Interviewer: The target is a DUF2218 domain-containing protein from Hyphomicrobiales, with the sequence MPVSEARIQSEYAQRYVGQLCKHFQHKLPVEYRAGTPTATGHITFEFGSCDLVGEDEILTMRAVAETEDDLRRLEDVLARHLERFAFRDNPPIVWADAA

The starting antibody Fv is VH: EVQLQQSGAELVKPGASVKLSCTASGFTFTSNLMHWVKQRPEQGLEWIGRIDLDFGSTKYDPKFQGKATITADTSSNTAYLQLSSLTSEDTAVYYCARLLSMQYWGQGTTLTVSS VL: DIVLTQSQKFMSTSVGDRVSVTCKASQNIQVLLAWYQQKPGQSPKALIYSANIRYSGVPDRFTGSGSGTDFTLTISNVQSEDLAEYFCQQAYNYPYTFGGGTKLEIK

Folding the sequences together gives this model.
């Protein structure tokens, strides 16, 4: 299955996990464990899923989908939503294929 | 204004231990990580490890395992670097730093190990 | 460990010139690379993080570029106060590592 990962430097890494999970939890299956030093999340979309980890000033988003087209769609959805929350530091979001 | 104030210079004998300190003040960031970095003229900058000032969890470069012990006093925003079994290889300037979106490094603590 | 190589250990330039300092990573680190300046007798000063984001207060003549394995710090309109050593640093995986440094001399 196609896999992509973005690692984002931000002092708000744990907060962003929570904000993304809270945004989606009313519409999609979401598993969210708040915390410092580590926050984790899992969001299940109809076309794929994403694991989120916020630890040590790094937010890691790992996207998995059945097809490359769905993977790119998932990357776009995640990035657009993170950009809305990330107004304080506006970190660059760069994806790399991992599988 | 964020400041990282480090303890003063140390002159110690081989085989001894030393404990260096770094106190953070005036900061409002959500990140609680404090990093320690060693600098020697010919070896450049070497990351030793980091501590979370609130939870005390640590990570080390494996080559400093057993040499360095990083601790913290969360009530005072102070991190400590303890170096044991000192040798001439430990003669260096030691910095505390916040290395991410922050510009702040401590002023450095010079450690001289001499017989 | 991720090795960062700064192939030029010394560079010489003149005021007003444009100079580029390179850093090559031993593996893909996406954009998780920072640049530091250290003037003689001073602590390191952070210039750039995430490959191309300047810290507040850093002059815009300092620019960062690159992703993956090849990174560049460019100093345009070099000033006499830019006499320093420049280090890259990766924040992709522990242990964090630094490049060996590039000493910039001003003629």
């Amino acid at each position: 299955m196609p896999v992509s990962e973005a690692r984002i430097q931000s002092e708000y890494a744990q907060r962003y996990v929570g904000q993304l999970c809270k945004h989606f939890q009313h519409k999609l299956p979401v598993e969210y464990r708040a915390g410092t030093p580590t926050a984790t999340g899992h969001i299940t979309f109809e076309f794929g899923s994403c694991d989120l980890v916020g630890e040590d000033e790094i937010l890691t988003m790992r996207a998995v989908a059945e097809t490359e087209d769905d993977l790119r769609r998932l990357e776009d959805v995640l990035a657009r939503h993170l950009e809305r929350f990330a107004f304080r530091d506006n970190p660059p979001i760069v994806w790399a294929d991992a599988a | 204004e964020v400041q990282l104030q480090q303890s003063g210079a140390e002159l110690v004998k081989p085989g001894a231990s030393v404990k260096l300190s770094c106190t953070a003040s005036g900061f409002t960031f959500t990140s609680n990580l404090m990093h320690w970095v060693k600098q020697r003229p010919e070896q450049g900058l070497e990351w030793i490890g980091r501590i979370d000032l609130d939870f005390g969890s640590t990570k080390y470069d494996p080559k400093f395992q057993g040499k360095a012990t990083i601790t913290a006093d969360t009530s005072s925003n102070t991190a400590y670097l303890q170096l044991s079994s000192l040798t001439s290889e430990d003669t260096a300037v030691y910095y505390c730093a916040r290395l991410l979106s922050m510009q702040y490094w401590g002023q450095g603590t010079t450690l001289t190990v001499s017989s | 460990d991720i090795v960062l190589t700064q192939s030029q250990k010394f560079m010489s330039t003149s005021v007003g010139d444009r100079v580029s300092v390179t850093c090559k990573a031993s593996q893909n680190i996406q954009v998780l690379l920072a640049w530091y300046q250290q003037k003689p007798g001073q602590s390191p000063k952070a210039l750039i993080y995430s490959a191309n984001i300047r810290y507040s207060g850093v002059p815009d003549r300092f620019t960062g570029s690159g992703s993956g394995t090849d990174f560049t710090l460019t100093i345009s309109n070099v000033q006499s106060e830019d006499l320093a050593e420049y280090f890259c640093q990766q924040a992709y995986n522990y242990p964090y590592t630094f490049g060996g440094g590039t000493k910039l001399e001003i003629k």

Designer: All the structures and binding outcomes here are predicted, not measured.

Interviewer: Numbering each chain sequentially, with H: for heavy, L: for light and no prefix for the target, what comes of H:Leu100 to Arg with L:Leu32 to His?

Designer: The pair scores far below the start. H:Leu100 rests against Gln9, Ser10 and Glu57, and L:Leu32 against Arg7 and Gln9. The variant has no reliable pose, so I can only suspect that polar replacements disturb this packing.

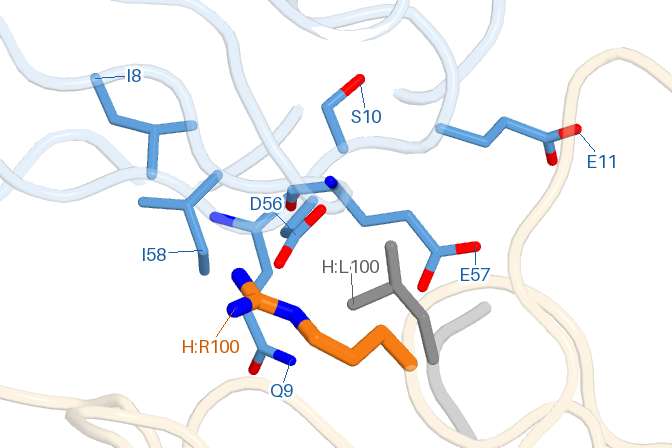
H:Leu100 to Arg, overlaid on the earlier pose near Gln9, Ser10 and Glu57, with the old side chain gray, the new orange and the target blue. In every panel, a dashed line is a polar contact in that particular model; the discussion ignores those that don't recur across predictions.

Interviewer: And H:Leu33 to Arg with H:Arg98 to Tyr?

Designer: That is predicted to be severely damaging. H:Leu33 lies against Asp56, while H:Arg98 only grazes Glu57. Arginine beside an aspartate sounds attractive, but no dependable complex emerges, and either change could be responsible.

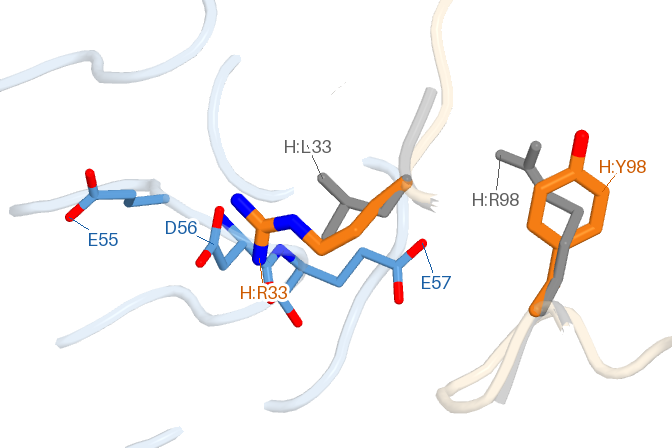
H:Leu33 to Arg and H:Arg98 to Tyr, overlaid on the earlier pose beside Asp56 and Glu57.

Interviewer: What about L:Leu32 to Phe with L:Ala91 to Asn?

Designer: It scores far below the start, with its placement uncertain. Both changes add bulk near Gln9, which L:Leu32 contacts and L:Ala91 brushes, so crowding is a possible cause.

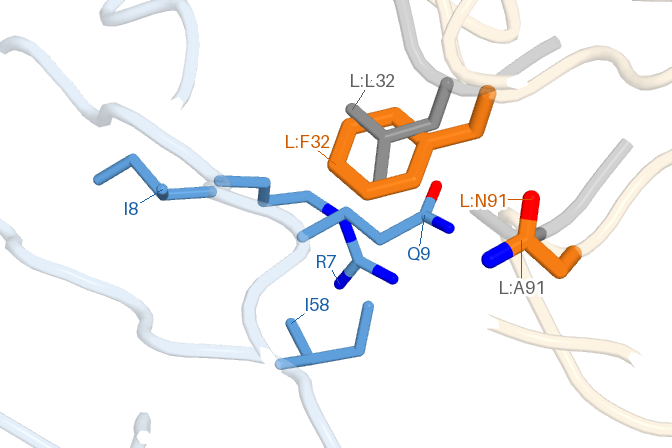
L:Leu32 to Phe and L:Ala91 to Asn near Arg7, Gln9 and Ile58.

Interviewer: How does L:Gln30 to Tyr with L:Ala91 to Ile fare?

Designer: It is predicted to be very damaging. L:Gln30 hydrogen-bonds to the backbone of Glu5 and Arg7, in a target strand. Tyrosine may not reproduce its amide's bonding, or isoleucine may be too large; the pose is too uncertain to tell.

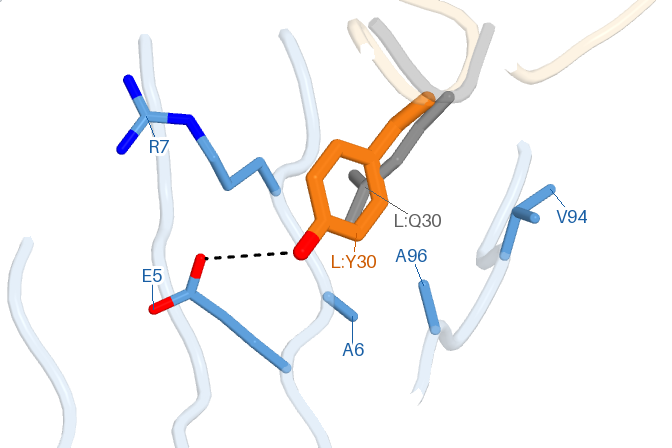
L:Gln30 to Tyr near Glu5, Arg7 and Ala96.

Interviewer: And H:Leu33 to Gln alone?

Designer: That scores far below the start, with no trustworthy pose. This single change suggests that leucine's nonpolar shape matters against Asp56, even though that neighbor is charged.

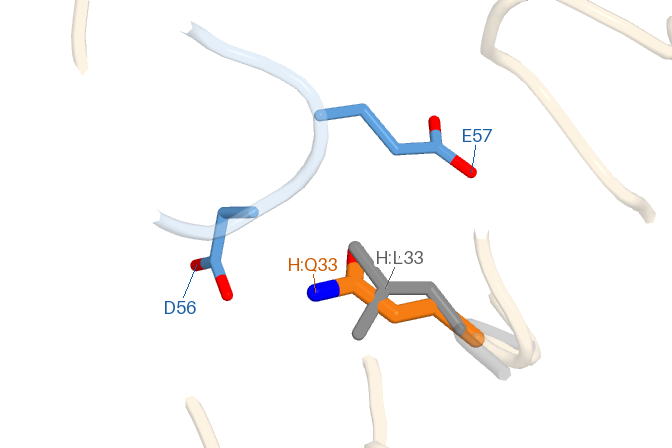
H:Leu33 to Gln, overlaid on the earlier pose beside Asp56 and Glu57.

Interviewer: What happens with H:Phe55 to Tyr and L:Asn52 to Phe?

Designer: They score above the start and become the current lead. H:Tyr55 keeps the ring against the loop residues Thr36 and Pro37 and adds a hydrogen bond to Thr36. L:Asn52 has no consistent contact, whereas L:Phe52 settles against Pro92. Aromatic rings pair well with proline, so either change could help.

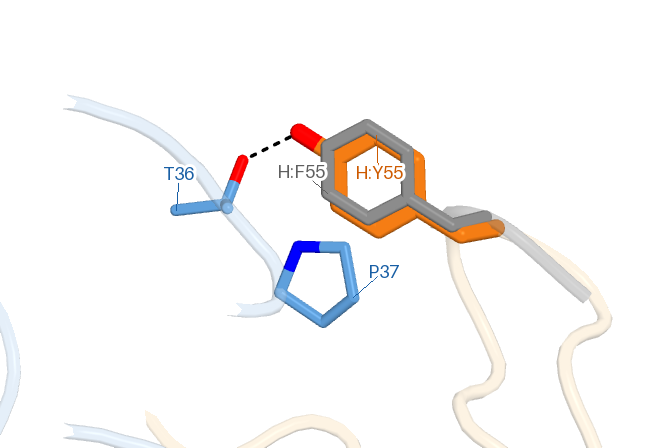
H:Phe55 to Tyr beside Thr36 and Pro37.

Interviewer: From there, H:Ser101 to Arg with L:Gln30 to Arg?

Designer: The combination scores far below the current lead. L:Arg30 gains a salt bridge to Glu5 but loses glutamine's bond to the Arg7 backbone. H:Arg101 makes only glancing contacts, and the backbone hydrogen bonds from H:Ser101 and H:Leu100 to Glu57 disappear. Those losses may outweigh the new charge pairs, which include H:Lys59 with Glu55.

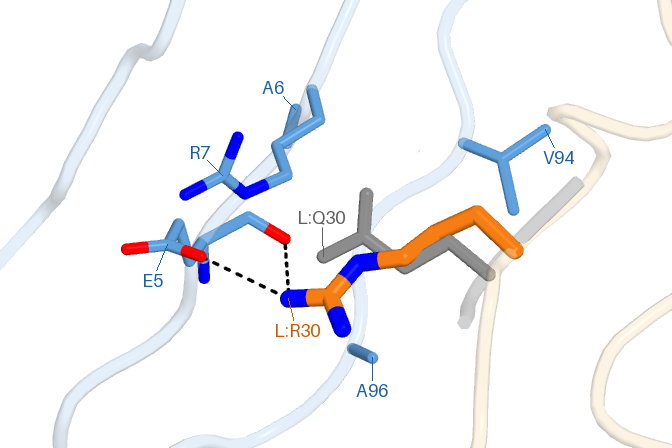
L:Gln30 to Arg near Glu5, Arg7, Val94 and Ala96.

Interviewer: What of H:Ser31 to Asn with H:Asp52 to Asn?

Designer: This is predicted to be advantageous and becomes the current lead. The contacts don't explain it: H:Asn31 stays against Glu57 without serine's hydrogen bond, and H:52 skims Pro37 either way. Removing a negative charge near an acidic surface might help.

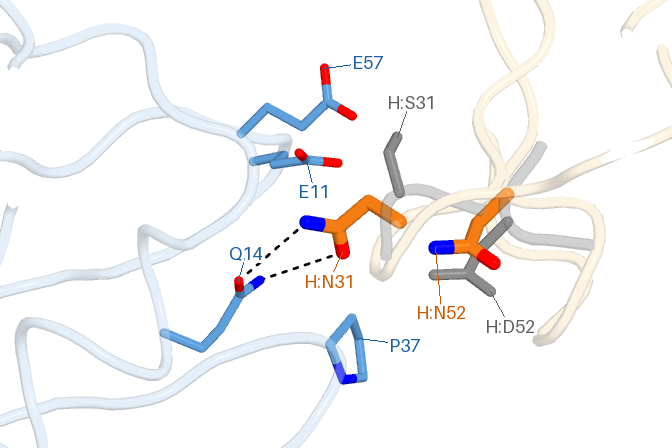
H:Ser31 to Asn and H:Asp52 to Asn near Gln14, Pro37 and Glu57.

Interviewer: And H:Leu99 to Arg?

Designer: It scores above the current lead and replaces it. The leucine, in CDR-H3, has no lasting target contact, while arginine forms a salt bridge with the loop residue Glu11. H:Asn31 also gains packing against Asp56. The likely benefit is a complementary charge added without sacrificing a contact.

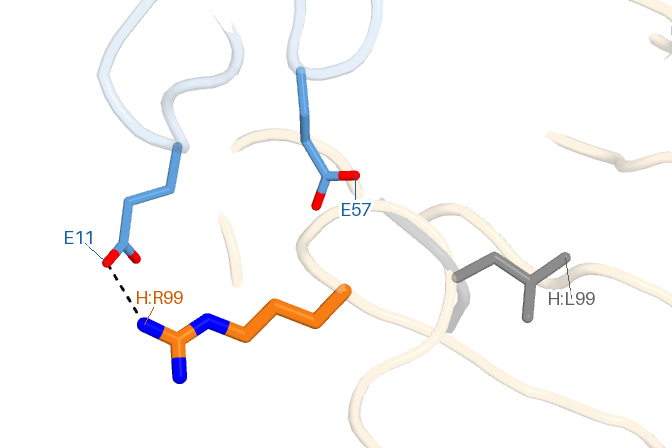
H:Leu99 to Arg near Glu11 and Glu57, with the old binder overlaid on the new pose.

Interviewer: How about L:Ser50 to Asn?

Designer: It is predicted to be tolerated, scoring about level, so the current lead stays. Either small polar residue sits against Pro92, and L:Ile53 losing its contact with that proline makes little apparent difference.

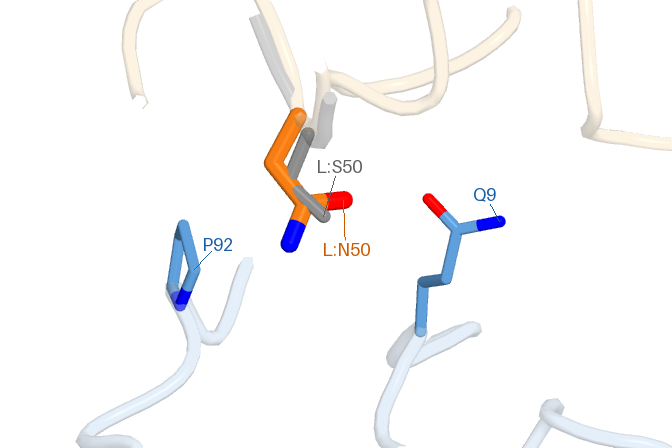
L:Ser50 to Asn near Gln9 and Pro92.

Interviewer: What follows from H:Asn31 to Arg with L:Ala91 to Val?

Designer: They score below the current lead. In that design, H:Asn31 hydrogen-bonds to Gln14 and the Asp56 backbone; arginine merely brushes Glu57. L:Val91, like alanine, hardly engages Gln9 or Ile58. H:Arg99 gains a salt bridge to Glu57, but L:Tyr94 loses its bond to Asp56. The missing hydrogen bonds are a plausible cost.

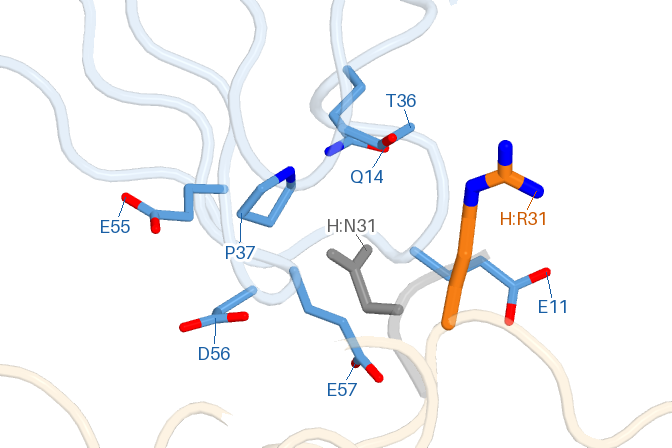
H:Asn31 to Arg near Gln14, Asp56 and Glu57.

Interviewer: And L:Asn28 to Arg with L:Tyr49 to Ser?

Designer: That is predicted to be damaging. L:28 goes from a faint touch on Ala96 to no steady contact. The framework residue L:Tyr49 leans on Gln9, which serine scarcely reaches, and L:Val31 leaves Pro92. H:Leu100 and H:Ser101 gain contacts with Gln9, apparently without making up the loss.

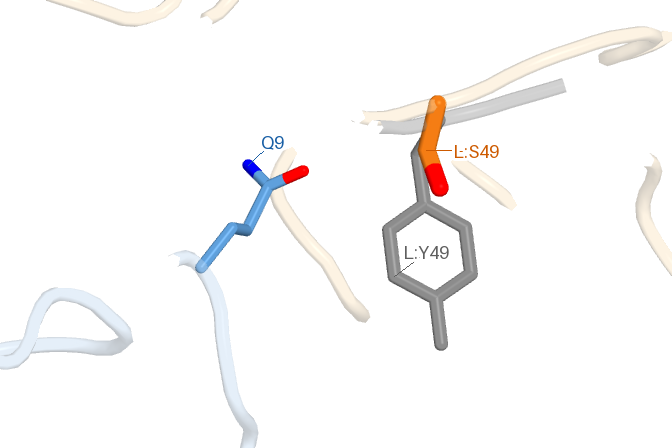
L:Tyr49 to Ser beside Gln9.

Interviewer: What about H:Leu100 to Met with H:Ser101 to Thr?

Designer: The pair scores below the current lead. Methionine keeps the backbone bond to Glu57 but shifts its packing from Ser10 and Glu11 to Gln9 and Ser10. Threonine bonds to Gln9, which serine only grazes. Meanwhile H:Asn31 trades its hold on Asp56 for a bond to the Glu11 backbone, perhaps a poor exchange.

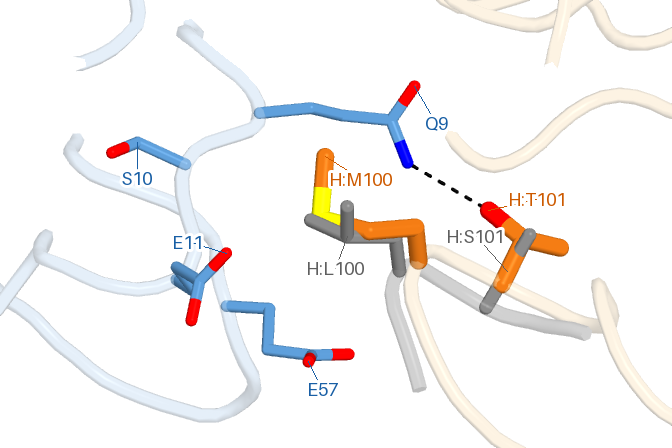
H:Leu100 to Met and H:Ser101 to Thr near Gln9, Ser10, Glu11 and Glu57.

Interviewer: How do H:Asn31 to Val and H:Leu33 to Val do?

Designer: Together they are predicted to be damaging. H:Val31 still meets Glu57 but has no amide to bond with Gln14 or Asp56. H:Val33, shorter than leucine, hardly reaches Asp56, and L:Leu32 slips off Gln9. Both changes loosen the modelled contact with Asp56, which may explain the drop.

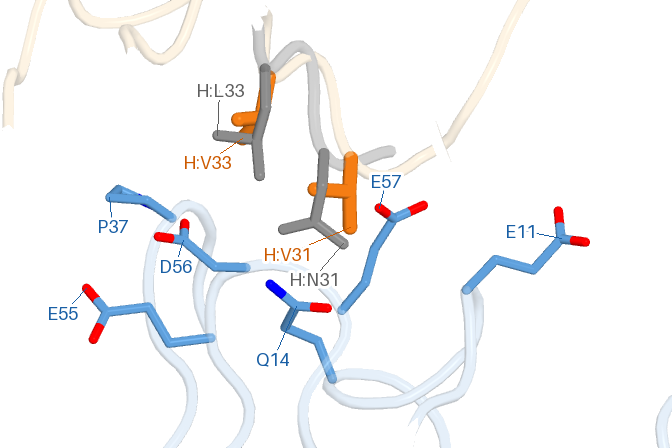
H:Asn31 to Val and H:Leu33 to Val near Gln14, Asp56 and Glu57.

Interviewer: And H:Tyr55 to Phe with L:Ser50 to Arg?

Designer: That scores far below the current lead. Phenylalanine keeps the packing but cannot hydrogen-bond to Thr36. L:Arg50 adds a salt bridge to Asp89 and bonds to the Gln9 and Asp89 backbones, yet L:Ile53 leaves Pro92, H:Leu100 leaves Ser10 and H:Asn31 loses packing on Asp56. The missing hydroxyl, the longer side chain or both could be at fault.

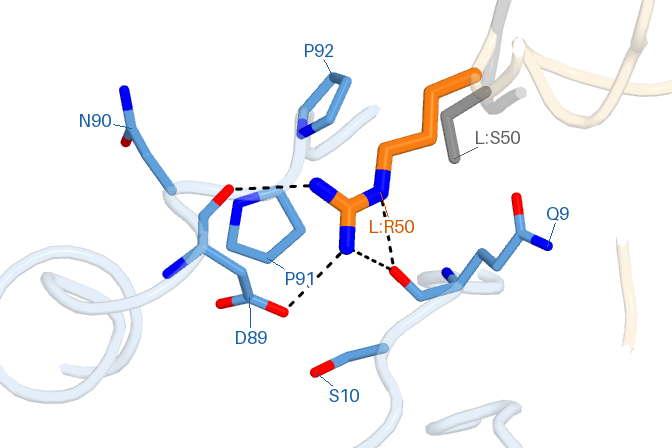
L:Ser50 to Arg near Gln9, Asp89 and Pro92.

Interviewer: Which design is best overall?

Designer: The one combining H:Ser31 to Asn, H:Asp52 to Asn, H:Phe55 to Tyr, H:Leu99 to Arg and L:Asn52 to Phe. It scores far above the start, with a confidently predicted interface.

Its sequence is VH: EVQLQQSGAELVKPGASVKLSCTASGFTFTNNLMHWVKQRPEQGLEWIGRINLDYGSTKYDPKFQGKATITADTSSNTAYLQLSSLTSEDTAVYYCARRLSMQYWGQGTTLTVSS VL: DIVLTQSQKFMSTSVGDRVSVTCKASQNIQVLLAWYQQKPGQSPKALIYSAFIRYSGVPDRFTGSGSGTDFTLTISNVQSEDLAEYFCQQAYNYPYTFGGGTKLEIK

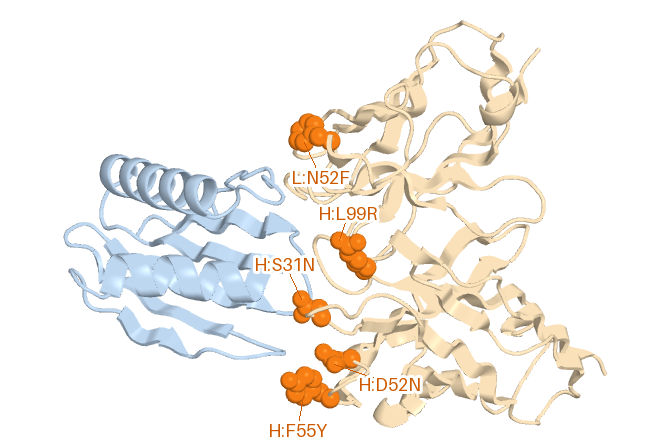
The final complex, with the target pale blue, the binder pale orange and the changed side chains as orange spheres.

Interviewer: What does this target want from a binder?

Designer: The predictions favor positive charges placed at its acidic loops, H:Arg50 at Asp56 and H:Arg99 at Glu11, supported by hydrogen bonds from H:Asn31 and L:Tyr94. They favor leucines at H:33, H:100 and L:32, and an amide at L:30 for the strand backbone. Aromatic rings suit the prolines, with H:Tyr55 at Thr36 and Pro37 and L:Phe52 at Pro92, while L:Tyr49 covers Gln9 and L:Tyr92 holds Arg7.

They argue against replacing those leucines, enlarging L:Ala91 or going beyond a small polar residue at L:50, though most of that evidence comes from paired changes. Above all, they discourage adding arginine wherever an acid is nearby: it helps at a previously idle position, while every variant that puts it in place of an established contact scores lower.